# A nanobody against a YbaK domain protein

The target was a YbaK/aminoacyl-tRNA synthetase-associated domain-containing protein from an uncultured bacterium: MSDNHLRIKSILEELSIRFEEIEHEINHTCEESKKFRDDQWLVWLWSKNIVFHCKWKFYLVVTHWDKQIKARNFKKVFWSKDIRFASQEEITPIIGSMIWSIPPFGFLDNEIMIFVDAEIFKHGFFIFNPSIPTRSIRIPSRELKRIYWSLENEVRYFMHEDEKFEILSDSDVAEQIPYN

The starting binder was a 125-residue nanobody: QVQLQESGGGLVQAGGSLRLSCAASGHTSDIYAMGWFRQAPGKEREFVGAIEWETDYPSYADSVKDRFTISRDNAKNTVYLEMNNLKPEDTAVYYCAALSADSFGVSLGGAGTYWGQGTQVTVSS

Predicted starting complex, target first:
Amino acid sequence: MSDNHLRIKSILEELSIRFEEIEHEINHTCEESKKFRDDQWLVWLWSKNIVFHCKWKFYLVVTHWDKQIKARNFKKVFWSKDIRFASQEEITPIIGSMIWSIPPFGFLDNEIMIFVDAEIFKHGFFIFNPSIPTRSIRIPSRELKRIYWSLENEVRYFMHEDEKFEILSDSDVAEQIPYN
Amino acid sequence: QVQLQESGGGLVQAGGSLRLSCAASGHTSDIYAMGWFRQAPGKEREFVGAIEWETDYPSYADSVKDRFTISRDNAKNTVYLEMNNLKPEDTAVYYCAALSADSFGVSLGGAGTYWGQGTQVTVSS
């Protein structure tokens, strides 16, 4: 049972965030997924949500489809070379979803730290799977910041342009990711 | 309440170029994206490209990436599709589409989407 989907919709409703949801078939390749989503007018910033493991803790990275996130980008943040992708067996008890349908929020675990790509906010909309690979939700990107403020999880924002990777300070977040 | 008018279609030889225009009128204040779809005979309508209204950020179908450019008029509710290096498989009716704020809150697409009447592009070999 995917309780994450119910929690996601509850959070959206509690915050009065309007959203679109569409049901679709599971696509078999990245290219097939993009074309299918595009043809359904589900264009722009598709989420890519990746769980890393480091020193007995798990970290969620929320970014977009076109971004290549490498473990080495986070070595300075974690002060460790022992960073790796989490396995499906590890993700299931923590998030409660398949690797290919990890949601950006809505899971019960409040210990997992969330890193959010600030580039998401340069776009009007953000599209993600709500723990169900046959469903996609579209929200205004700016609402994601309101959502994360409502969560108990620790959330940090990062920039990744060219070869530069940087965790944003609170003042940088206020300046670069304004409300409204 | 939004009306879309395409122009610029026509006949062109392979390797040639065309520029399509789409002007939006009516209640345009709620438009947050505009773009292009196309439909060839016997095929389903497919996405070509679109631009986010507030950010001017474009997106393209892989089949037209690097050949087509979407832009808009700085002062107007007009979007352009500049098509270069045209191929016979680009032959289709091209439809302008606008996505409004009313598309939120309803799944299954189409709600709050406005469509133009289409303009024919024919690429001969």
């Amino acid at each position: 049972m995917s309780d994450n989907h119910l929690r996601i919709k509850s959070i959206l409703e509690e915050l009065s965030i309007r959203f679109e949801e569409i049901e679709h078939e599971i696509n078999h390749t990245c290219e097939e997924s993009k074309k299918f989503r595009d043809d359904q007018w589900l264009v722009w910033l598709w989420s890519k949500n990746i769980v890393f493991h480091c020193k007995w803790k798990f970290y969620l990275v929320v970014t977009h489809w076109d971004k290549q996130i490498k473990a080495r980008n986070f070595k300075k943040v974690f002060w460790s070379k022992d960073i790796r992708f989490a396995s499906q067996e590890e993700i299931t008890p923590i998030i409660g979803s398949m690797i290919w349908s990890i949601p950006p929020f809505g899971f019960l675990d409040n210990e997992i730290m969330i890193f959010v790509d600030a580039e998401i906010f340069k776009h009007g909309f953000f599209i993600f799977n709500p723990s169900i690979p046959t469903r996609s939700i579209r929200i205004p990107s700016r609402e994601l910041k309101r959502i994360y403020w409502s969560l108990e999880n620790e959330v940090r924002y990062f920039m990744h342009e060219d070869e530069k990777f940087e965790i944003l300070s609170d003042s940088d977040v206020a300046e670069q990711i304004p409300y409204n | 309440q939004v009306q879309l008018q395409e122009s610029g279609g026509g006949l062109v030889q392979a390797g040639g170029s065309l520029r399509l225009s789409c002007a939006a009128s009516g209640h345009t204040s709620d438009i947050y994206a505009m773009g292009w779809f196309r439909q060839a005979p016997g095929k389903e309508r497919e996405f070509v490209g679109a631009i986010e209204w507030e950010t001017d950020y474009p997106s393209y179908a892989d089949s037209v990436k690097d050949r087509f450019t979407i832009s808009r008029d700085n002062a107007k509710n007009t979007v352009y599709l500049e098509m270069n290096n045209l191929k016979p498989e680009d032959t289709a009716v091209y439809y302008c589409a606008a996505l409004s704020a009313d598309s939120f809150g309803v799944s299954l697409g189409g709600a709050g989407t406005y469509w133009g009447q289409g303009t024919q592009v024919t690429v001969s070999s």

The site spanned the target's Arg18 to Glu23, a helix bearing Lys34, Lys35, Asp38 and Asp39, the loop residues Trp41 and Trp44, and a patch around Phe125 and Pro140. The nanobody met it with all three CDRs and with framework residues, including Phe37, Glu46 and Phe47. Numbering is sequential along each chain, not by an antibody scheme.

Every structure and effect on binding described here is a computed estimate, and none was measured. Each step was compared with the parent sequence, the best design up to that point.

## The CDR loops and the target's aromatic residues

The first step, Ala33Tyr + Thr55Asp + Ala97Trp + Phe104Asp, was expected to hurt binding. Binder Ala33 and Ala97 had lain against target Trp44 and Trp41, and Phe104 against Arg18, Phe125 and Pro140. The variant could not be placed reliably. Crowding the tryptophans or charging a nonpolar contact might explain this, but neither was tested alone.

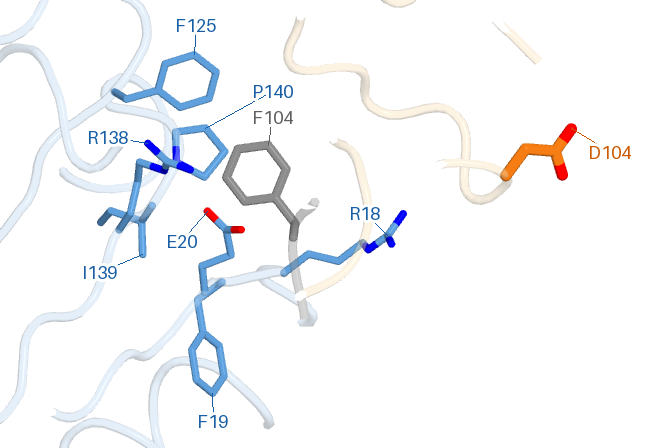
Phe104Asp laid onto the earlier pose near Arg18, Phe125 and Pro140, with the old side chain gray, the new one orange and target residues blue. Throughout, dashed lines are the polar contacts of just the one model drawn; the text goes by what most predictions agree on, which may be fewer bonds.

With Ile51Thr + Ala101Phe + Thr113Ile, predicted affinity rose, and this became the parent sequence. In CDR3, Ala101 had made no lasting contact, whereas Phe101 rested on target Arg18, Phe19 and Pro140, surfaces well suited to a flat ring. Position 51 still only grazed Trp44, and 113 stayed on Trp41. The pose shifted, and binder Asp30 and Glu54 gained salt bridges to Arg18 and Arg142. The ring was a plausible contributor, though not separable from the other substitutions.

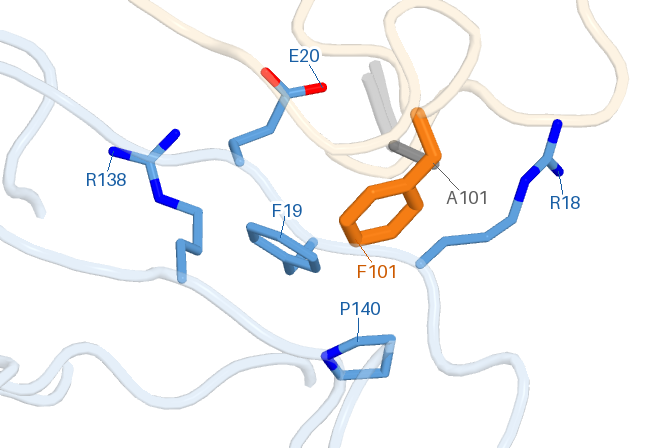
Ala101Phe beside target Arg18, Phe19 and Pro140, with the old binder laid onto the new pose.

Computed binding went up with Leu99Ala + Ser103Ala + Gly105His + Leu108Arg, and all four were carried forward. Ala99 kept the contact that leucine had made with target Trp41, while the other three new CDR3 residues made no steady contact. Binder Phe47 gained packing on Trp41 as Ala97 lost it, and Ser107 lost its packing on target Glu20. These contacts offered no clear explanation for the gain.

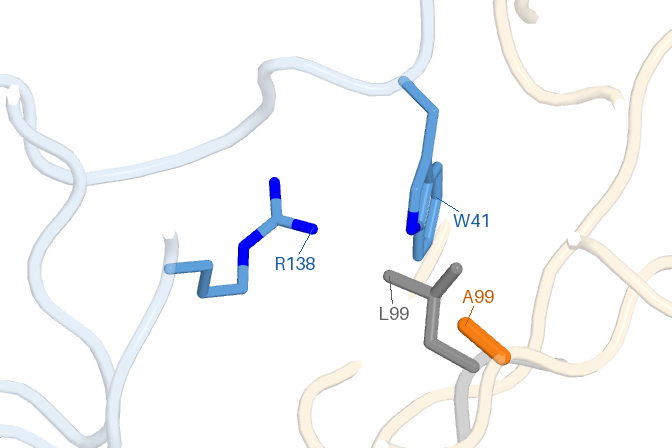
Leu99Ala with target Trp41 and Arg138.

Tyr57Met, in CDR2, was expected to give a stronger binder and joined the parent sequence. The tyrosine had packed on target Trp44 and made a backbone hydrogen bond to it, while methionine only brushed Trp44 and Lys122. Binder Ser59 and Phe47 also lost tryptophan contacts, but Glu54 settled against target Gly124, Phe125 and Pro140. Removing the ring may have let the loop seat better there.

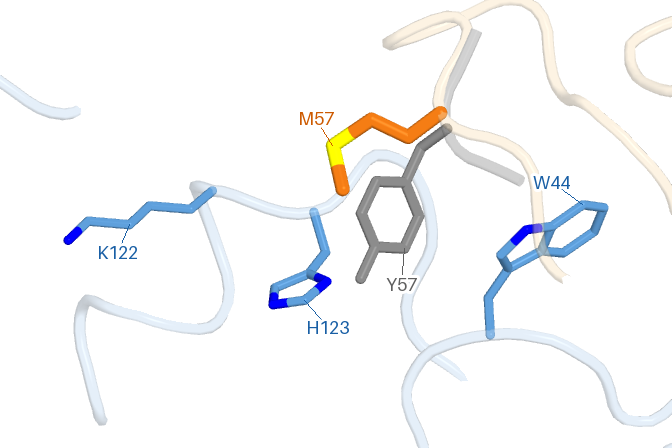
Tyr57Met with target Trp44, Lys122 and His123.

## Around target Phe125 and the Glu20 strand

Predicted affinity fell sharply with Tyr32Leu + Glu52Gln + Glu54Arg + Ser107Ala, and no dependable pose emerged. In the parent sequence, Tyr32 hydrogen-bonded to target Glu20 and Arg138, Ser107 also bonded to Glu20, and Glu54 paired with Arg142. The step removed both hydroxyls and set a positive charge where it could repel Arg142, so several causes were possible.

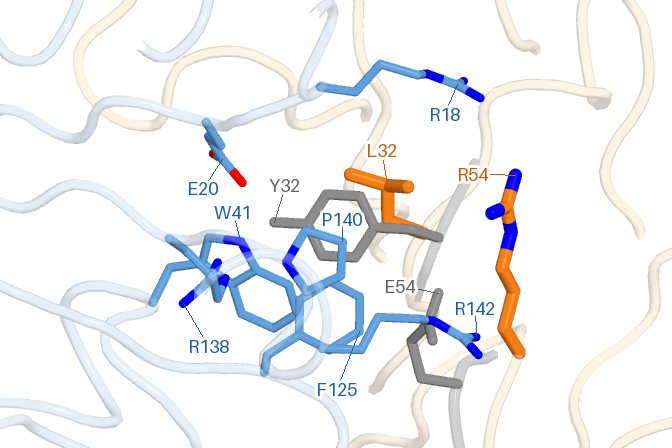
Tyr32Leu and Glu54Arg laid onto the earlier pose near target Glu20, Phe125, Arg138 and Arg142.

Thr51Ile + Glu54Asp + Phe101Ser was expected to be a much weaker binder, and its position on the target was uncertain. Position 51 had hardly touched the target. Aspartate kept the charge at 54 but shortened its reach, and serine could hardly replace a ring covering target Arg18, Phe19, Phe125 and Pro140. Either loss could have mattered.

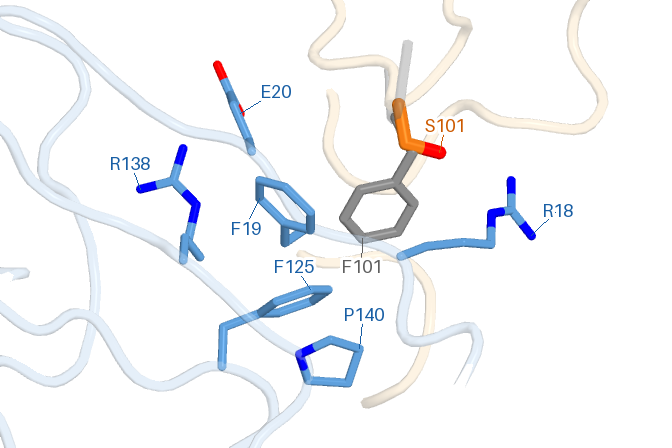
Phe101Ser laid onto the earlier pose beside target Arg18, Phe19, Phe125 and Pro140.

Glu52Met alone sent computed binding far down and left no trustworthy pose. Binder Glu52 had packed on target Trp44 and Phe125, neighbors that should tolerate methionine, so the contacts did not explain the result. Its carboxylate may have helped hold CDR2 in shape.

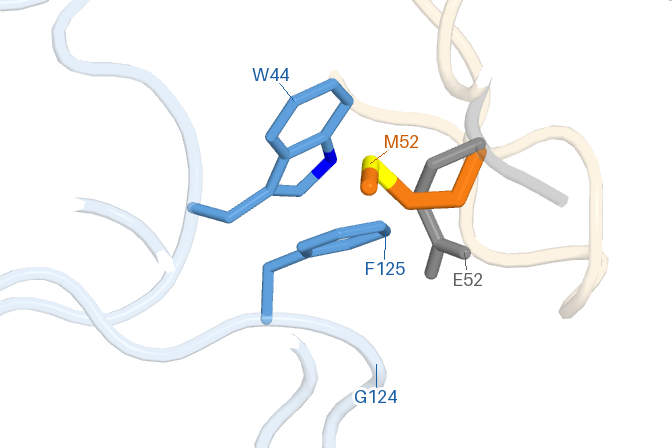
Glu52Met laid onto the earlier pose near target Trp44, Gly124 and Phe125.

Tyr32Leu + Val106Ala + Gly109Thr was expected to hurt badly. In a shifted pose, Leu32 lay on target Leu45, Ile127 and Arg138 without the tyrosine's hydrogen bonds. Ala106 lost the valine's contact with Glu21, and Thr109 lost the glycine's backbone pairing with Glu23. Binder Asp30 and Glu46 also lost their salt bridges, with Asp30 now near the like-charged Glu20. New nonpolar contacts apparently could not compensate.

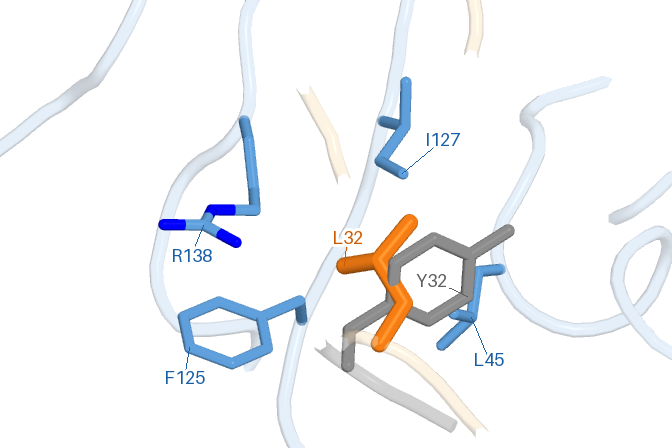
Tyr32Leu with target Leu45, Phe125, Ile127 and Arg138, the old binder laid onto the new pose.

## The far end of CDR3 and its neighbors

Gly110Ala left predicted affinity essentially unchanged and was not kept. The glycine had no stable contact, and alanine only grazed target Ile22 and Gln40, suggesting room for a methyl group but little to gain from it.

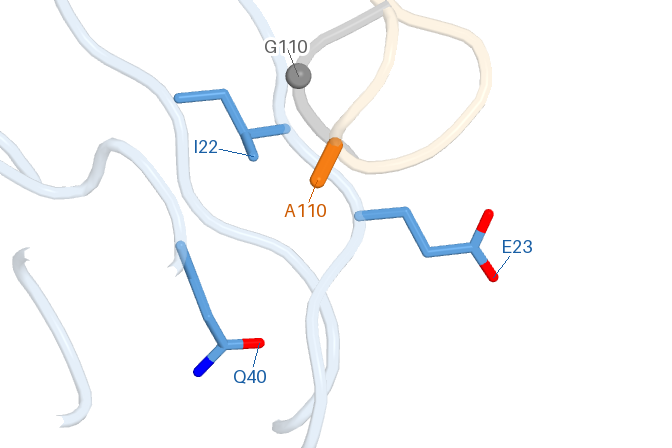
Gly110Ala with target Ile22, Glu23 and Gln40.

Computed binding dropped steeply with Gly112Lys, and the complex could not be modelled with confidence. Binder Gly112 had no regular target partner, so no direct contact accounted for this. CDR3 may have needed glycine's flexibility or small size here.

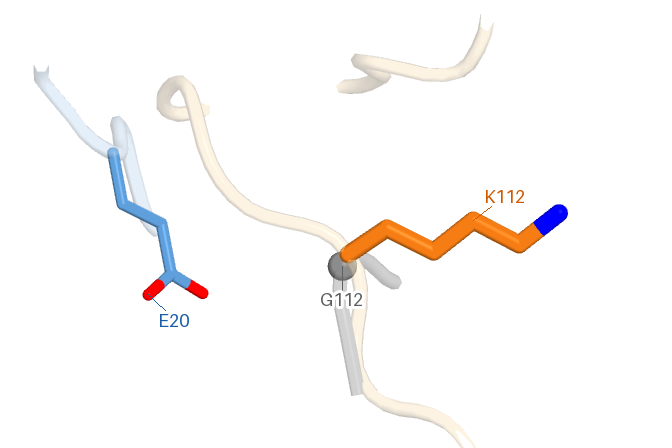
Gly112Lys laid onto the earlier pose, with target Glu20.

For Asp30Glu + Tyr32Val + Gly109Lys, the prediction was a far weaker binder. Glu30 lost the salt bridge to target Arg18 despite keeping its charge. Val32 still touched Phe125 but could not hydrogen-bond through its side chain, and Lys109 lost the backbone pairing with Glu23. Binder Glu54 lost its packing as well, and a new salt bridge from binder Asp62 to target Lys34 did not appear to offset these losses.

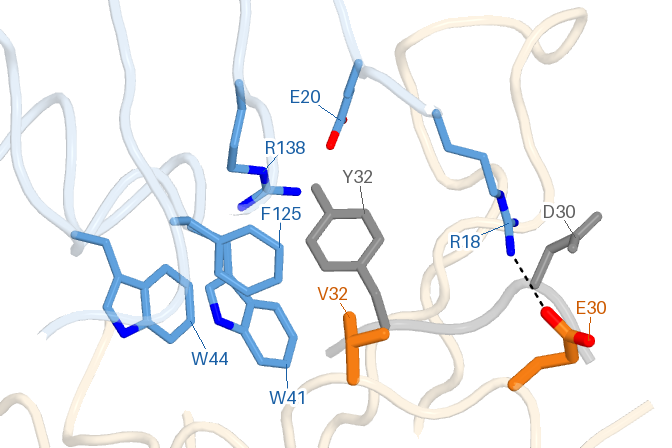
Tyr32Val and Asp30Glu with target Arg18, Glu20, Phe125 and Arg138.

Ala50Met + Phe101Trp + Gly112Arg was expected to weaken binding greatly, and gave no reliable placement. Binder Ala50 had fitted against target Trp41 and Trp44, and Phe101 against the Pro140 patch, so larger side chains may have crowded both. Yet a long basic residue at 112 had already been damaging alone, which left the other two substitutions hard to judge.

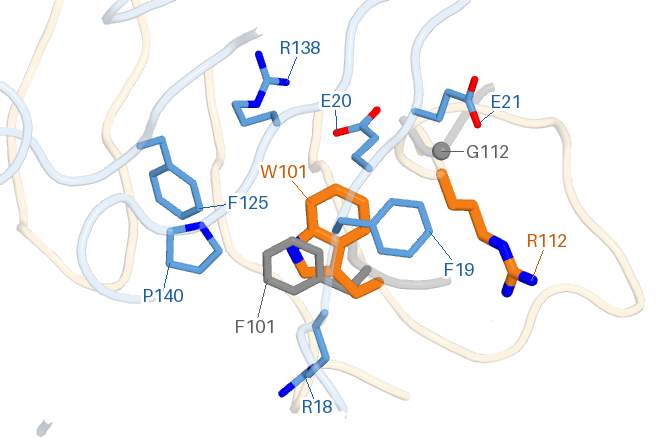
Phe101Trp and Gly112Arg laid onto the earlier pose near target Arg18, Phe19, Glu20 and Pro140.

## Side chains facing target Glu20

Predicted affinity fell a long way with Tyr32Phe, which removed only a hydroxyl from CDR1. The ring packed on target Phe125 and Arg138, but the hydrogen bonds to Glu20 and Arg138 disappeared. Binder Glu54 also lost packing on Gly124 and Phe125, and Ala50 on Trp41. The hydroxyl therefore seemed to position more of the interface than its own residue.

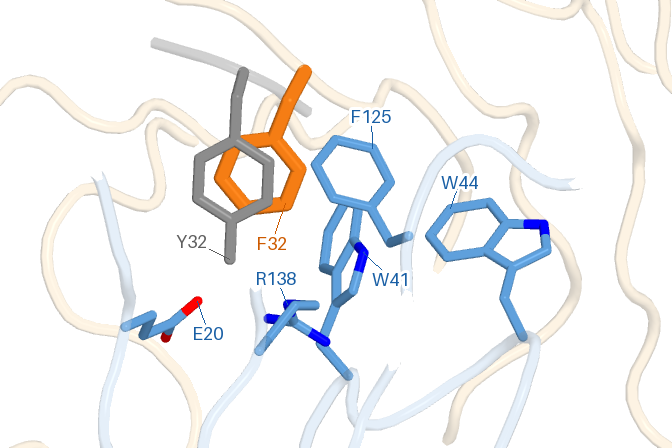
Tyr32Phe with target Glu20, Phe125 and Arg138.

Ser59Gly + Ser107Tyr + Ile113Leu took computed binding well below that of the parent sequence, with no credible pose. Binder Ser59 had been peripheral, and Ile113 had rested on target Trp41. Ser107 had bonded to Glu20 while pairing its backbone with Glu21. A tyrosine might have disrupted that close approach, although it was not tested separately.

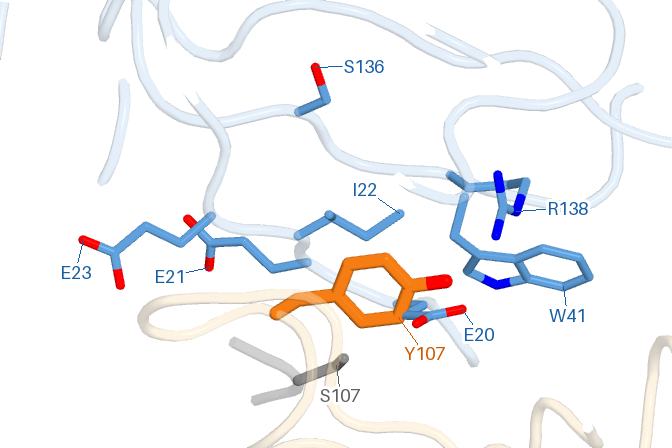
Ser107Tyr laid onto the earlier pose beside target Glu20, Glu21 and Arg138.

Tyr32Trp was expected to make a much poorer binder. The indole kept a hydrogen bond to target Glu20 and packed on Trp44, Phe125 and Arg138, but lost the hydrogen bond to Arg138. Binder Met57 and Ser59 gained contacts with Trp44, while Glu54 lost its packing on Gly124, Phe125 and Pro140. Like the smaller replacements, tryptophan seemingly could not reproduce tyrosine's combination of shape and bonding.

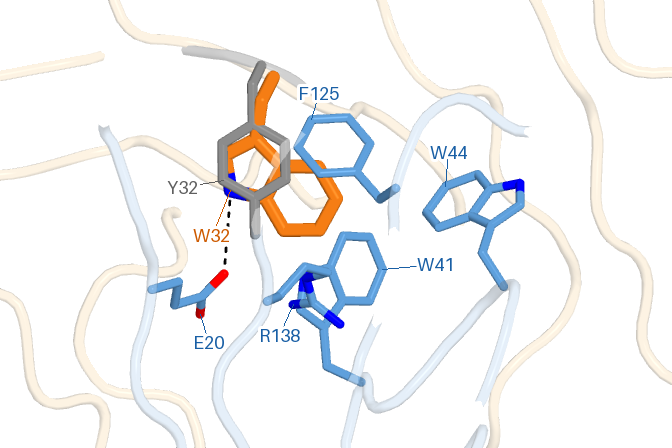
Tyr32Trp with target Glu20, Trp44, Phe125 and Arg138.

With Ser59Phe + Ala99Tyr + Ser107Lys, predicted affinity fell heavily and the pose was unresolved. Rings replaced small binder residues beside target Trp44 and Trp41, and lysine replaced the serine bonded to Glu20. Its charge suited the acidic strand in principle, but added bulk at any of the three positions could have outweighed that.

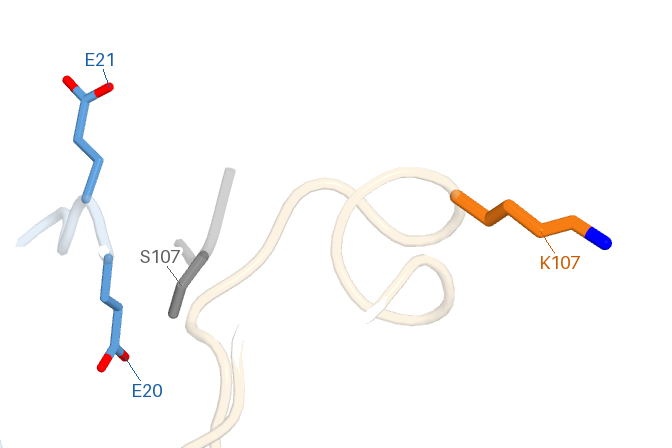
Ser107Lys laid onto the earlier pose beside target Glu20 and Glu21.

## What the target wants from a binder

The best design came from the fourth step and carried Ile51Thr + Tyr57Met + Leu99Ala + Ala101Phe + Ser103Ala + Gly105His + Leu108Arg + Thr113Ile. It was expected to bind far more strongly than the start, although its modelled interface was only moderately confident.

Its sequence was: QVQLQESGGGLVQAGGSLRLSCAASGHTSDIYAMGWFRQAPGKEREFVGATEWETDMPSYADSVKDRFTISRDNAKNTVYLEMNNLKPEDTAVYYCAAASFDAFHVSRGGAGIYWGQGTQVTVSS

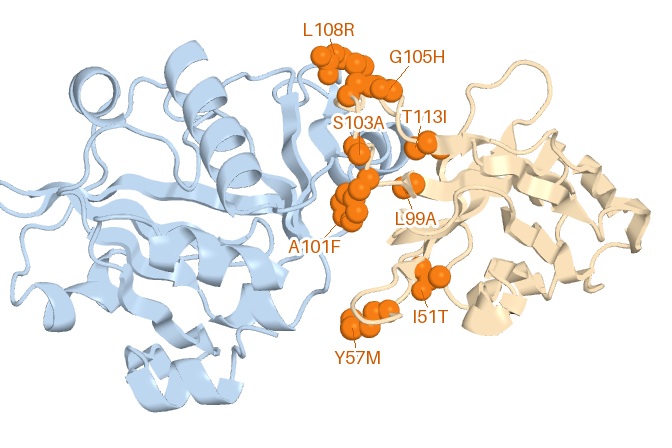
The final complex, with the target pale blue, the binder pale orange and side chains that differ from the start as orange spheres.

The predictions favored tyrosine at binder position 32, with its ring on target Phe125 and its hydroxyl bonded to Glu20 and Arg138. Single substitutions also supported Glu52, Gly112, and methionine over tyrosine at 57.

Other preferences rested on grouped substitutions and modelled contacts. Binder Phe101 covered the target's Phe19 and Pro140 patch, while Asp30, Glu46 and Glu54 paired with Arg18, Lys35 and Arg142. Small residues at binder 107 and 109 accompanied backbone pairing with target Glu21 and Glu23. The target's Trp41 and Trp44 were met by binder alanines at 33, 50 and 99, with Phe37 and Ile113 also on Trp41.

The predictions argued against replacing binder Tyr32 or putting a long basic residue at 112, and more tentatively against enlarging those alanines or Ser107. They also favored keeping Glu54 seated on the target's Phe125 patch, since new contacts elsewhere did not rescue variants that lost this packing.